Interviewer: What is the target?

Designer: Bacterial holo-[acyl-carrier-protein] synthase, which attaches a phosphopantetheine arm to acyl carrier protein. The binder is a nanobody. All structures and outcomes here are computed, so experiments could show different effects on binding.

Interviewer: Both chains are numbered sequentially, with no antibody scheme.

The target is MEIIGIGIDLQEIAPFKKQLQNHQQRFFSRLFTAGEREYCESKKNPAQHYAARFCAKEAAVKAVSSRADALITHFEIVSDEKKPKLVISSVEKDRPSFLDEVKFMVTLSHTDQYAVAQVLAFLA

The starting nanobody is EVQLVESGGGLVQAGGSLGLSCSASGLIGPFYFSGWYRQAPGKQREFVARIFSNGGTNYADTVKGRFTISRDNAKNTVYLQMNSLKPEDTAVYYCSSISLDLDEYWGQGTLVTVSS

Backbone model:
């Protein structure tokens, strides 16, 4: 196992609340996959779930930055009732090929005001 | 107070080229990303291209290889070079940016018409 890097991101939740209140659907479609939006919108408080996913994707970009120039559009957070997983996007094919070799671990947390995510990137 | 202003739209023959620019008035700080969307008559607005603050780019499949997005950070200007234009590229082209503070900005659009 070779550790590529670790990334962390901290994000205020308020901007996401603002965009939801303003019904800015294009804002969310620009940052999140359809699957991510469906999951977040199913929750009582979508903003914190959006902020957490944004954090996780930013943390992933930082975690691989020594080896690849990644974009948040290269990643997706796939969620189930147990825990989120960070995966390479199935819809964005225009990406550094190195990303297809990388494995990720992610953890998320939030308060009422902030979301945080940490990502470990490694080669198996 | 920030405004995005598109320019460079117009009428062009199929197979031709056109350059669009998008200037930001006022100080909005660094963009997280900037991009171009377009809306043809009777259709939904669709993604064309985006450029991130680190220089990375994404393109819609329908324009990849023909269009090039670029940015001049000193001028707060984003460009879209459109080559090998087709009648299907006819649309109003909108510039849009998301700031690092996650504020969203849109321009009013510029019309591109590709004839014959």
């Amino acid at each position: 196992m070779e550790i590529i890097g670790i990334g962390i991101d901290l994000q205020e939740i308020a901007p996401f609340k603002k965009q939801l209140q303003n019904h800015q659907q294009r804002f969310f479609s620009r940052l999140f996959t359809a699957g991510e939006r469906e999951y977040c919108e199913s929750k009582k408080n979508p903003a914190q779930h959006y902020a957490a996913r944004f954090c996780a994707k930013e943390a992933a970009v930082k975690a691989v930055s020594s080896r690849a120039d990644a974009l948040i559009t290269h990643f997706e957070i796939v969620s189930d009732e147990k825990k989120p997983k960070l995966v390479i996007s199935s819809v964005e094919k225009d990406r550094p090929s190195f990303l297809d070799e990388v494995k990720f671990m992610v953890t998320l947390s939030h308060t009422d005001q902030y979301a945080v995510a940490q990502v470990l990137a490694f080669l198996a | 107070e920030v405004q995005l202003v598109e320019s460079g739209g117009g009428l062009v023959q199929a197979g031709g080229s056109l350059g669009l620019s998008c200037s930001a008035s006022g100080l909005i700080g660094p963009f997280y990303f900037s991009g171009w969307y377009r809306q043809a008559p009777g259709k939904q607005r669709e993604f064309v291209a985006r450029i991130f603050s680190n220089g990375g780019t994404n393109y819609a499949d329908t324009v990849k290889g023909r269009f090039t997005i670029s940015r001049d950070n000193a001028k707060n200007t984003v460009y879209l070079q459109m080559n090998s234009l087709k009648p299907e590229d006819t649309a109003v082209y909108y510039c849009s940016s998301i700031s690092l503070d996650l504020d969203e900005y849109w321009g009013q659009g510029t019309l591109v018409t590709v004839s014959s």

What is the site like?

Designer: It is mostly helices, with adjoining loops. The target presents hydrophobic residues such as Phe27, Leu31, Phe54 and Leu71 among charged ones such as Lys18, Arg30, Glu58 and Asp94.

Interviewer: Each variant is compared with its parent, the best design so far. Take Ser97→Gly/Leu102→Asp in the binder's CDR3. Ser97 grazes the target's Arg30, while Leu102 packs against Pro15, Phe16, Phe27 and Phe54, its backbone hydrogen-bonding to Gln19. Does the variant retain less predicted affinity?

Designer: Yes, far less, and no reliable pose emerges. Burying a charge among aromatic rings is probably costly, though glycine may also loosen the loop.

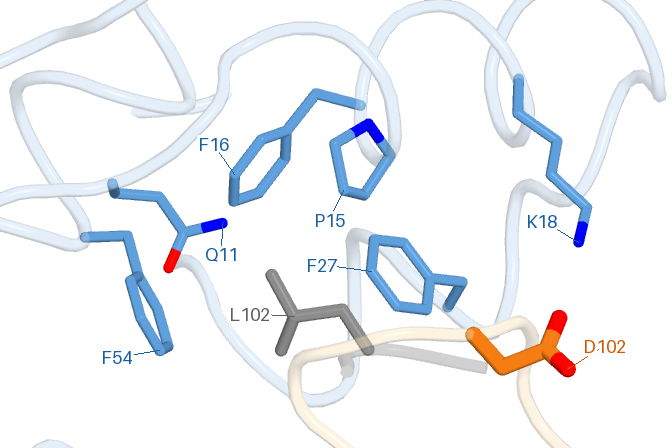
Leu102→Asp laid onto the parent's pose near the target's Pro15, Phe16, Phe27 and Phe54, with the old side chain gray, the new one orange and target residues blue. Each close-up shows one of several predicted models, with close polar atoms joined by dashes; some don't hold up in repeat predictions, and the text doesn't count them.

Interviewer: Phe52→Leu/Leu102→Phe changes that position too, along with CDR2's Phe52, which rests on the target's Leu71. Should we consider it a downgrade?

Designer: Yes, a large predicted downgrade, with no convincing placement. Both residues stay hydrophobic, so shape may be the problem, but either edit could be responsible.

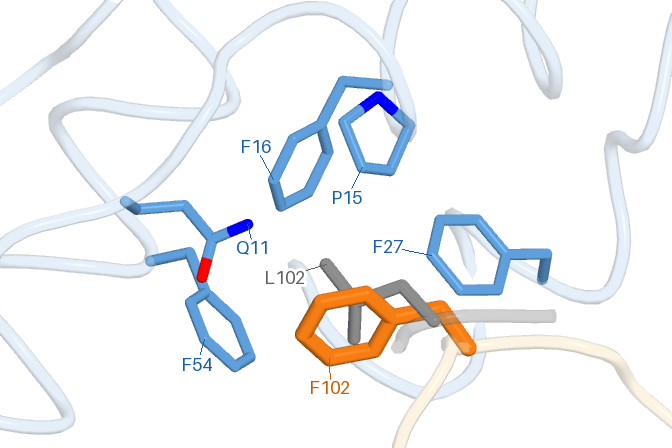
Leu102→Phe beside the target's Pro15, Phe16, Phe27 and Phe54.

Interviewer: Does binding survive Phe52→Met alone, replacing the ring against the target's Leu71?

Designer: No, it is predicted to weaken. The pose is uncertain, so contacts cannot tell us why flexible methionine fares worse in this parent.

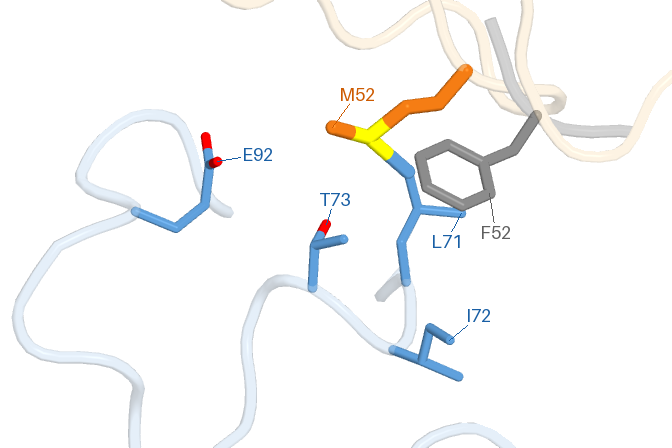
Phe52→Met near the target's Leu71, Ile72 and Thr73.

Interviewer: In CDR3, Ser96 hydrogen-bonds to the target's Arg30, and Glu104 forms a salt bridge with it while packing on Phe27. Is binding preserved with Ser96→Glu/Glu104→Asp?

Designer: Yes, essentially preserved in the prediction, so the parent stays. Glu96 takes over the salt bridge, while the shorter Asp104 keeps only Phe27. The binder's Arg50 and Asn58 lose hydrogen bonds, so gains and losses may cancel.

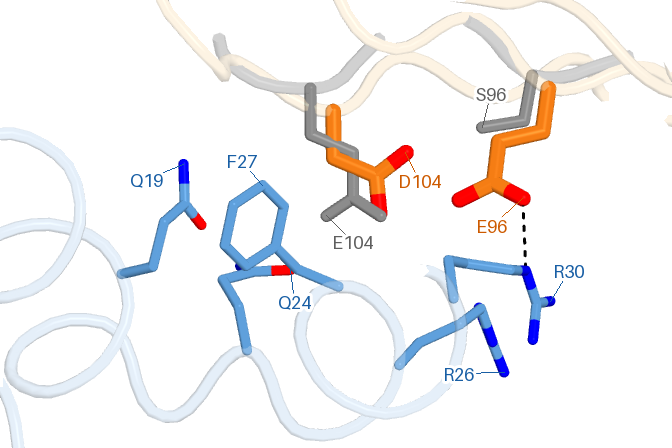
Ser96→Glu/Glu104→Asp around the target's Phe27 and Arg30.

Interviewer: CDR3's Ile98 nestles against the target's Phe27, Arg30 and Leu31. Does Ile98→Trp make a tighter or a looser binder?

Designer: Much looser, by prediction, with no dependable pose. Tryptophan's double ring is probably too big for the space isoleucine fills.

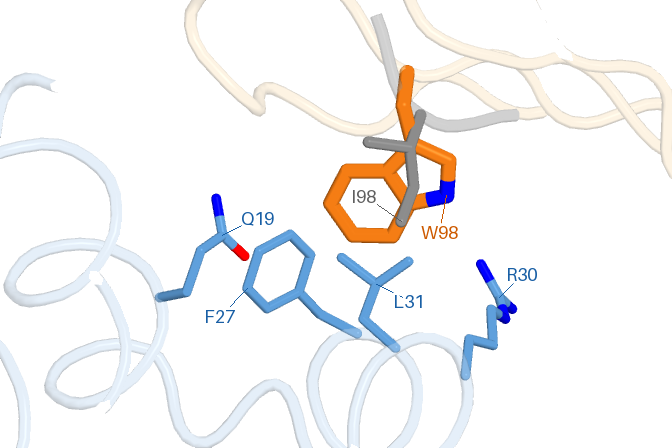
Ile98→Trp beside the target's Phe27, Arg30 and Leu31.

Interviewer: Phe52→Ile/Leu102→Tyr alters the contacts with the target's Leu71 and with its cluster around Phe16. Does this variant retain less affinity?

Designer: Yes, far less is expected, and its placement is unresolved. Aspartate, phenylalanine and tyrosine at binder position 102 all accompany large losses. That suggests leucine's size and character suit the cluster, although each replacement comes with another edit.

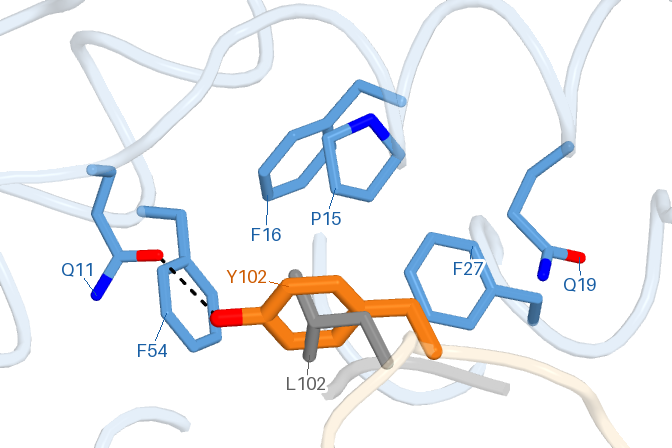
Leu102→Tyr near the target's Pro15, Phe16, Phe27 and Phe54.

Interviewer: CDR1's Phe33 packs against the target's Arg30 and Leu31. Is Phe33→Leu a downgrade?

Designer: No, a large predicted upgrade, and it becomes the parent. Leu33 only brushes those residues, and the binder's Arg50 loses its hydrogen bond to the Arg30 backbone. Added contact therefore doesn't explain the gain; perhaps the smaller side chain relieves crowding.

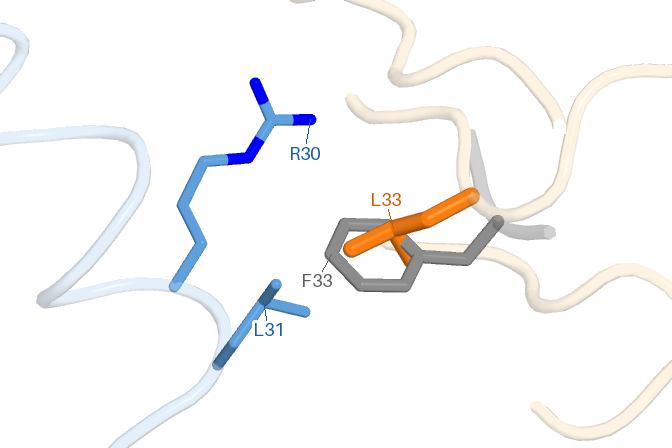
Phe33→Leu next to the target's Arg30 and Leu31.

Interviewer: Phe52 now touches the target's Leu71, Ile72 and Thr73, and Glu104 still meets Phe27 and Arg30. Does binding survive Phe52→Tyr/Glu104→Asp intact?

Designer: Yes, intact as modelled, and the parent is unchanged. Tyr52 keeps Leu71 and Ile72, and Asp104 keeps both packing and salt bridge. Elsewhere the binder gains some packing but loses polar links from Tyr37 and Lys64. Either acid seems able to serve the target's Arg30.

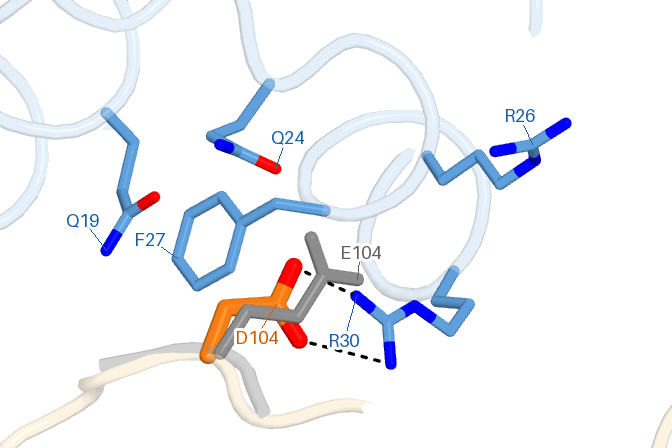
Glu104→Asp beside the target's Phe27 and Arg30.

Interviewer: Leu33→Met/Glu104→Gln replaces the light contact with the target's Arg30 and Leu31, and the acid paired with Arg30. Is binding preserved?

Designer: No, it is predicted to drop sharply, leaving no trustworthy pose. Neutral glutamine cannot form the salt bridge, and the longer methionine might bring crowding back. Their effects cannot be separated.

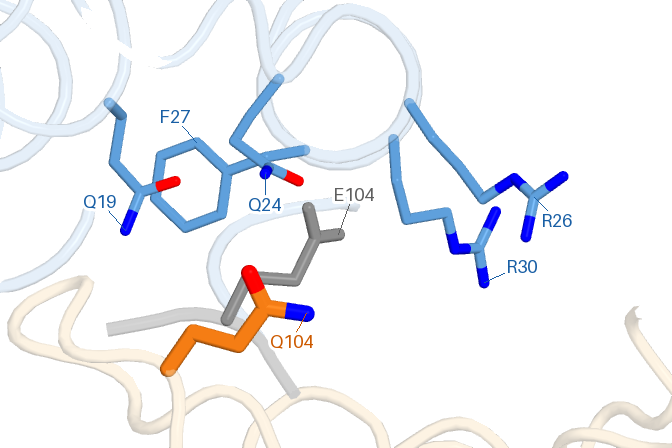
Glu104→Gln near the target's Phe27 and Arg30.

Interviewer: CDR1's Tyr32 packs on the target's Phe54 and Glu58 and hydrogen-bonds to Glu58. Phe52 lies along Leu71, Ile72 and Thr73. Is Tyr32→Phe/Phe52→Tyr tighter or looser?

Designer: Far looser in the prediction. Phe32 touches Phe54 and Ile72 but loses Glu58, while Tyr52 keeps only Leu71. Since this parent tolerates Tyr52 in another pairing, the missing hydroxyl at binder position 32 is the likelier cause.

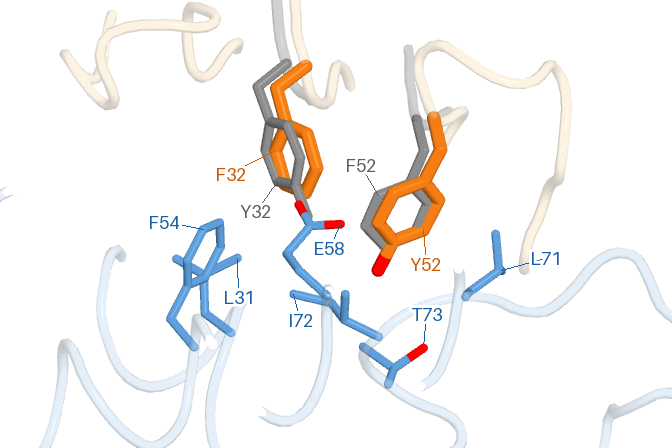
Tyr32→Phe/Phe52→Tyr with the target's Phe54, Glu58, Leu71 and Ile72.

Interviewer: In CDR2, Arg50 skims the target's Arg30 and Thr73, and Gly56 skims Leu71. Does Arg50→Thr/Gly56→Met retain less affinity?

Designer: Yes, less is predicted. Met56 packs on the target's Asp69, Ala70, Leu71 and Pro96, but Thr50 makes no lasting contact. The binder's Phe52 loses Ile72, and its Asn58 trades a hydrogen bond with Thr73 for one with Glu92. The added packing may come at the cost of displacing CDR2.

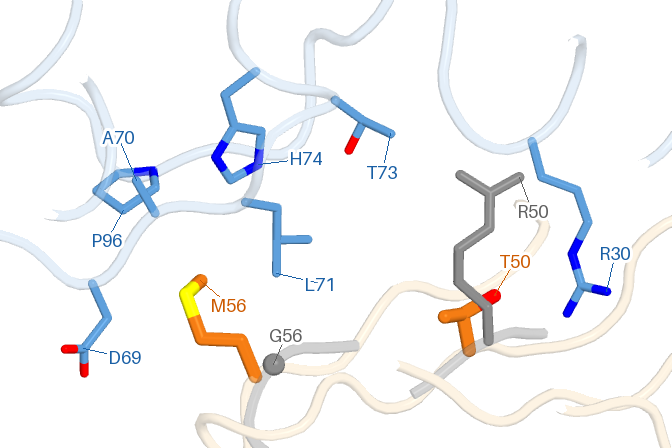
Arg50→Thr/Gly56→Met near the target's Asp69, Ala70, Leu71 and Thr73.

Interviewer: Consider Leu33→Arg/Phe52→Leu, where the old residues brush the target's Arg30 and Leu31 and pack from Leu71 to Thr73, respectively. Is that a downgrade?

Designer: Yes, a severe one by prediction, without a credible pose. Arginine would put positive charge beside the target's Arg30, inviting repulsion, though Leu52 may contribute too.

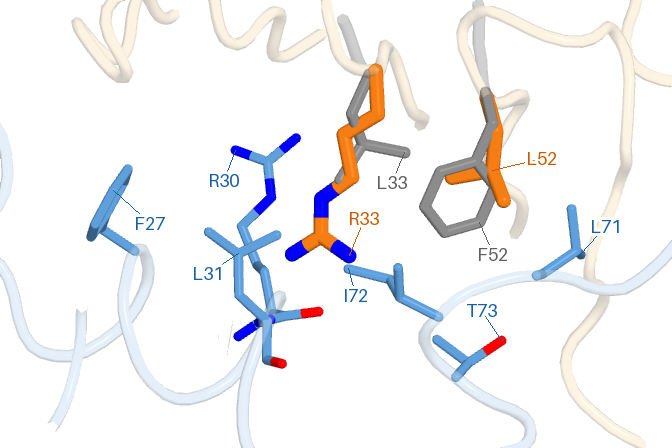
Leu33→Arg/Phe52→Leu laid onto the parent's pose near the target's Arg30, Leu31, Leu71 and Ile72.

Interviewer: CDR2's Asn58 hydrogen-bonds to the target's Thr73, while CDR3's Ser99 has no regular contact. Does binding survive Asn58→Ser/Ser99→Thr?

Designer: Yes, and it is predicted to improve, so both edits carry forward. Ser58 sits lightly against the target's Glu92 and Asp94, and Thr99 makes no steady contact. A small hydroxyl side chain may suit that acidic loop, but the contacts don't establish which edit helps.

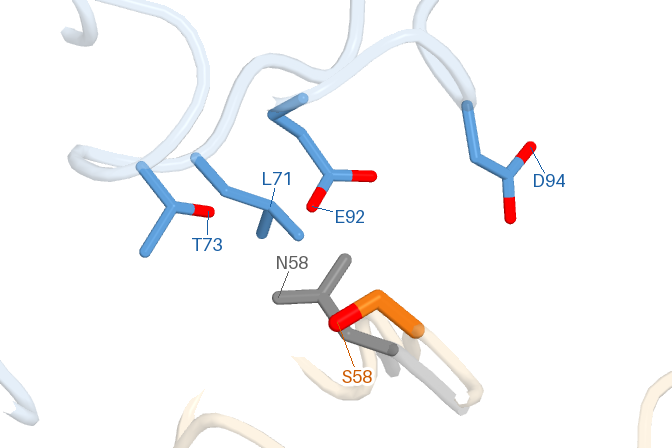
Asn58→Ser near the target's Thr73, Glu92 and Asp94.

Interviewer: In this parent, Phe52 packs on the target's Leu71 and Ile72. Is binding preserved with Phe52→Met here?

Designer: Yes, essentially preserved as computed, so the parent stays. Met52 also reaches the target's Val61. The binder's Arg50 gains packing and a salt bridge to Glu92, while its Tyr37 stops packing on Arg30. The same edit weakens predicted binding in the starting design, so its effect apparently depends on the surrounding sequence.

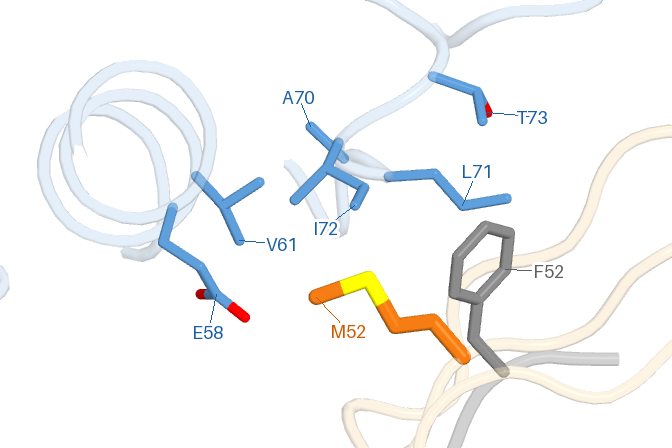
Phe52→Met with the target's Val61, Leu71 and Ile72.

Interviewer: Ile98 sits against the target's Phe27, Arg30 and Leu31, and its CDR3 neighbour Asp103 forms a salt bridge with Lys18. Is Ile98→Trp/Asp103→His tighter or looser?

Designer: The prediction is much looser, with no settled pose. Tryptophan already does badly alone, so bulk could suffice as an explanation. Histidine also removes the charge facing the target's Lys18, at an unknown cost.

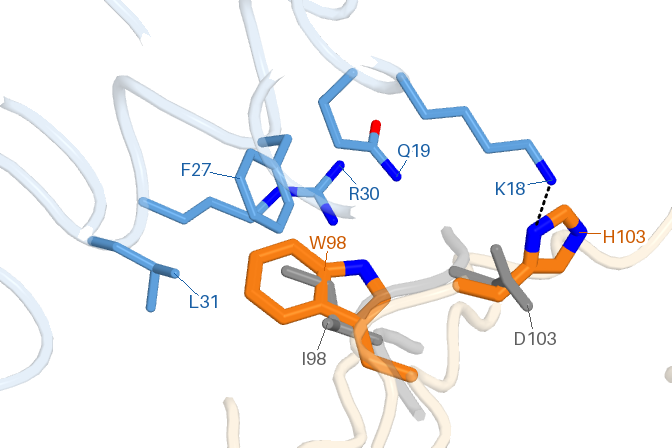
Ile98→Trp/Asp103→His near the target's Lys18, Phe27, Arg30 and Leu31.

Interviewer: CDR1's Gly35 grazes the target's Arg30, and Ser96 hydrogen-bonds to it. Does Gly35→Tyr/Ser96→Tyr retain less affinity?

Designer: Yes, far less in the model. Both tyrosines pack on Arg30 and Tyr96 hydrogen-bonds to it, but the binder's Tyr37 and Ile98 lose their packing there. The rings probably crowd out existing partners, and new polar contacts from CDR2 don't compensate.

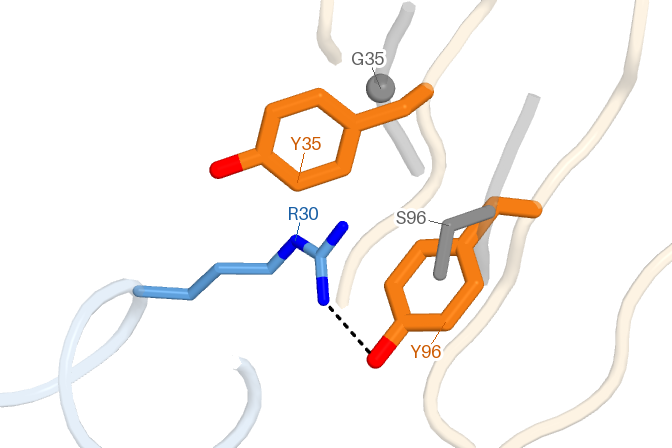
Gly35→Tyr/Ser96→Tyr around the target's Arg30.

Interviewer: CDR1's Gly29 has no consistent target contact, and Phe52 rests on the target's Leu71 and Ile72. Is Gly29→Ser/Phe52→Met a downgrade?

Designer: No, a predicted upgrade, and the new parent. Met52 again adds Val61, the binder's Arg50 pairs with Glu92, and its Asn54 hydrogen-bonds to the target's Ala70 backbone. Methionine alone is neutral in the same parent, so Ser29 seems to make the difference. It has no steady contact itself, but might stiffen CDR1.

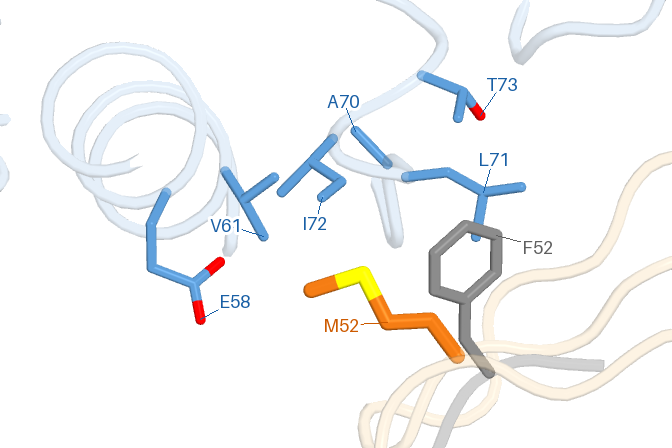
Phe52→Met beside the target's Val61, Ala70, Leu71 and Ile72.

Interviewer: Met52 now packs against the target's Val61, Leu71 and Ile72. Does binding survive Met52→Tyr intact?

Designer: No, it is predicted to weaken greatly. Tyr52 misses Val61, and the binder also loses contacts from Tyr32 to Ile72, Arg50 to Leu71 and Ser58 to Asp94. An earlier parent tolerates tyrosine alongside Asp104, so the ring probably disrupts this particular arrangement without being unsuitable everywhere.

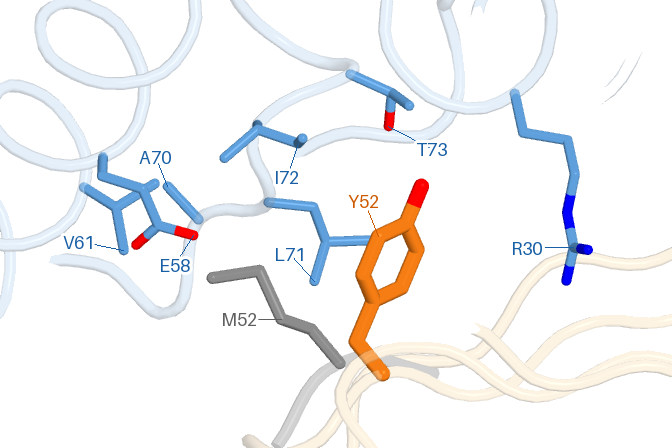
Met52→Tyr near the target's Val61, Leu71 and Ile72.

Interviewer: Which design is best overall?

Designer: The one carrying Gly29→Ser/Phe33→Leu/Phe52→Met/Asn58→Ser/Ser99→Thr. It has a confidently modelled interface and is predicted to bind far better than the starting nanobody.

Its sequence is EVQLVESGGGLVQAGGSLGLSCSASGLISPFYLSGWYRQAPGKQREFVARIMSNGGTSYADTVKGRFTISRDNAKNTVYLQMNSLKPEDTAVYYCSSITLDLDEYWGQGTLVTVSS

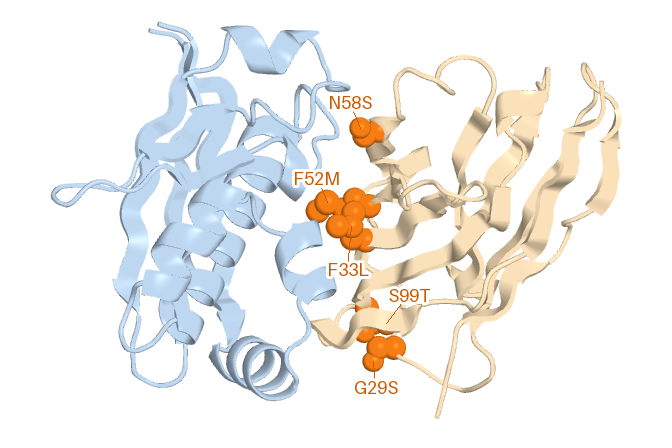
The whole final complex, with the target pale blue, the binder pale orange and side chains that differ from the start as orange spheres.

Interviewer: What does this target want from a binder?

Designer: The predictions favor medium-sized aliphatic side chains on its hydrophobic surface: binder Leu102 among the target's Pro15, Phe16, Phe27 and Phe54, Ile98 against Phe27 and Leu31, and leucine over phenylalanine at binder position 33. Methionine at binder position 52 suits the target's Val61, Leu71 and Ile72, though only in the right background.

Around that core, they favor complementary polar groups. The binder's Tyr32 offers a hydroxyl to the target's Glu58, Ser96 and an acid at 104 engage Arg30, and Asp103 faces Lys18. The binder's Arg50, Ser58 and Lys64 meet the target's acidic Glu92 and Asp94.

They disfavor tryptophan at binder position 98 and, judging from paired edits, charge or rings at 102, extra bulk or positive charge near the target's Arg30, and removing the partners of Arg30 or Glu58. Good fit appears to matter more here than additional contact.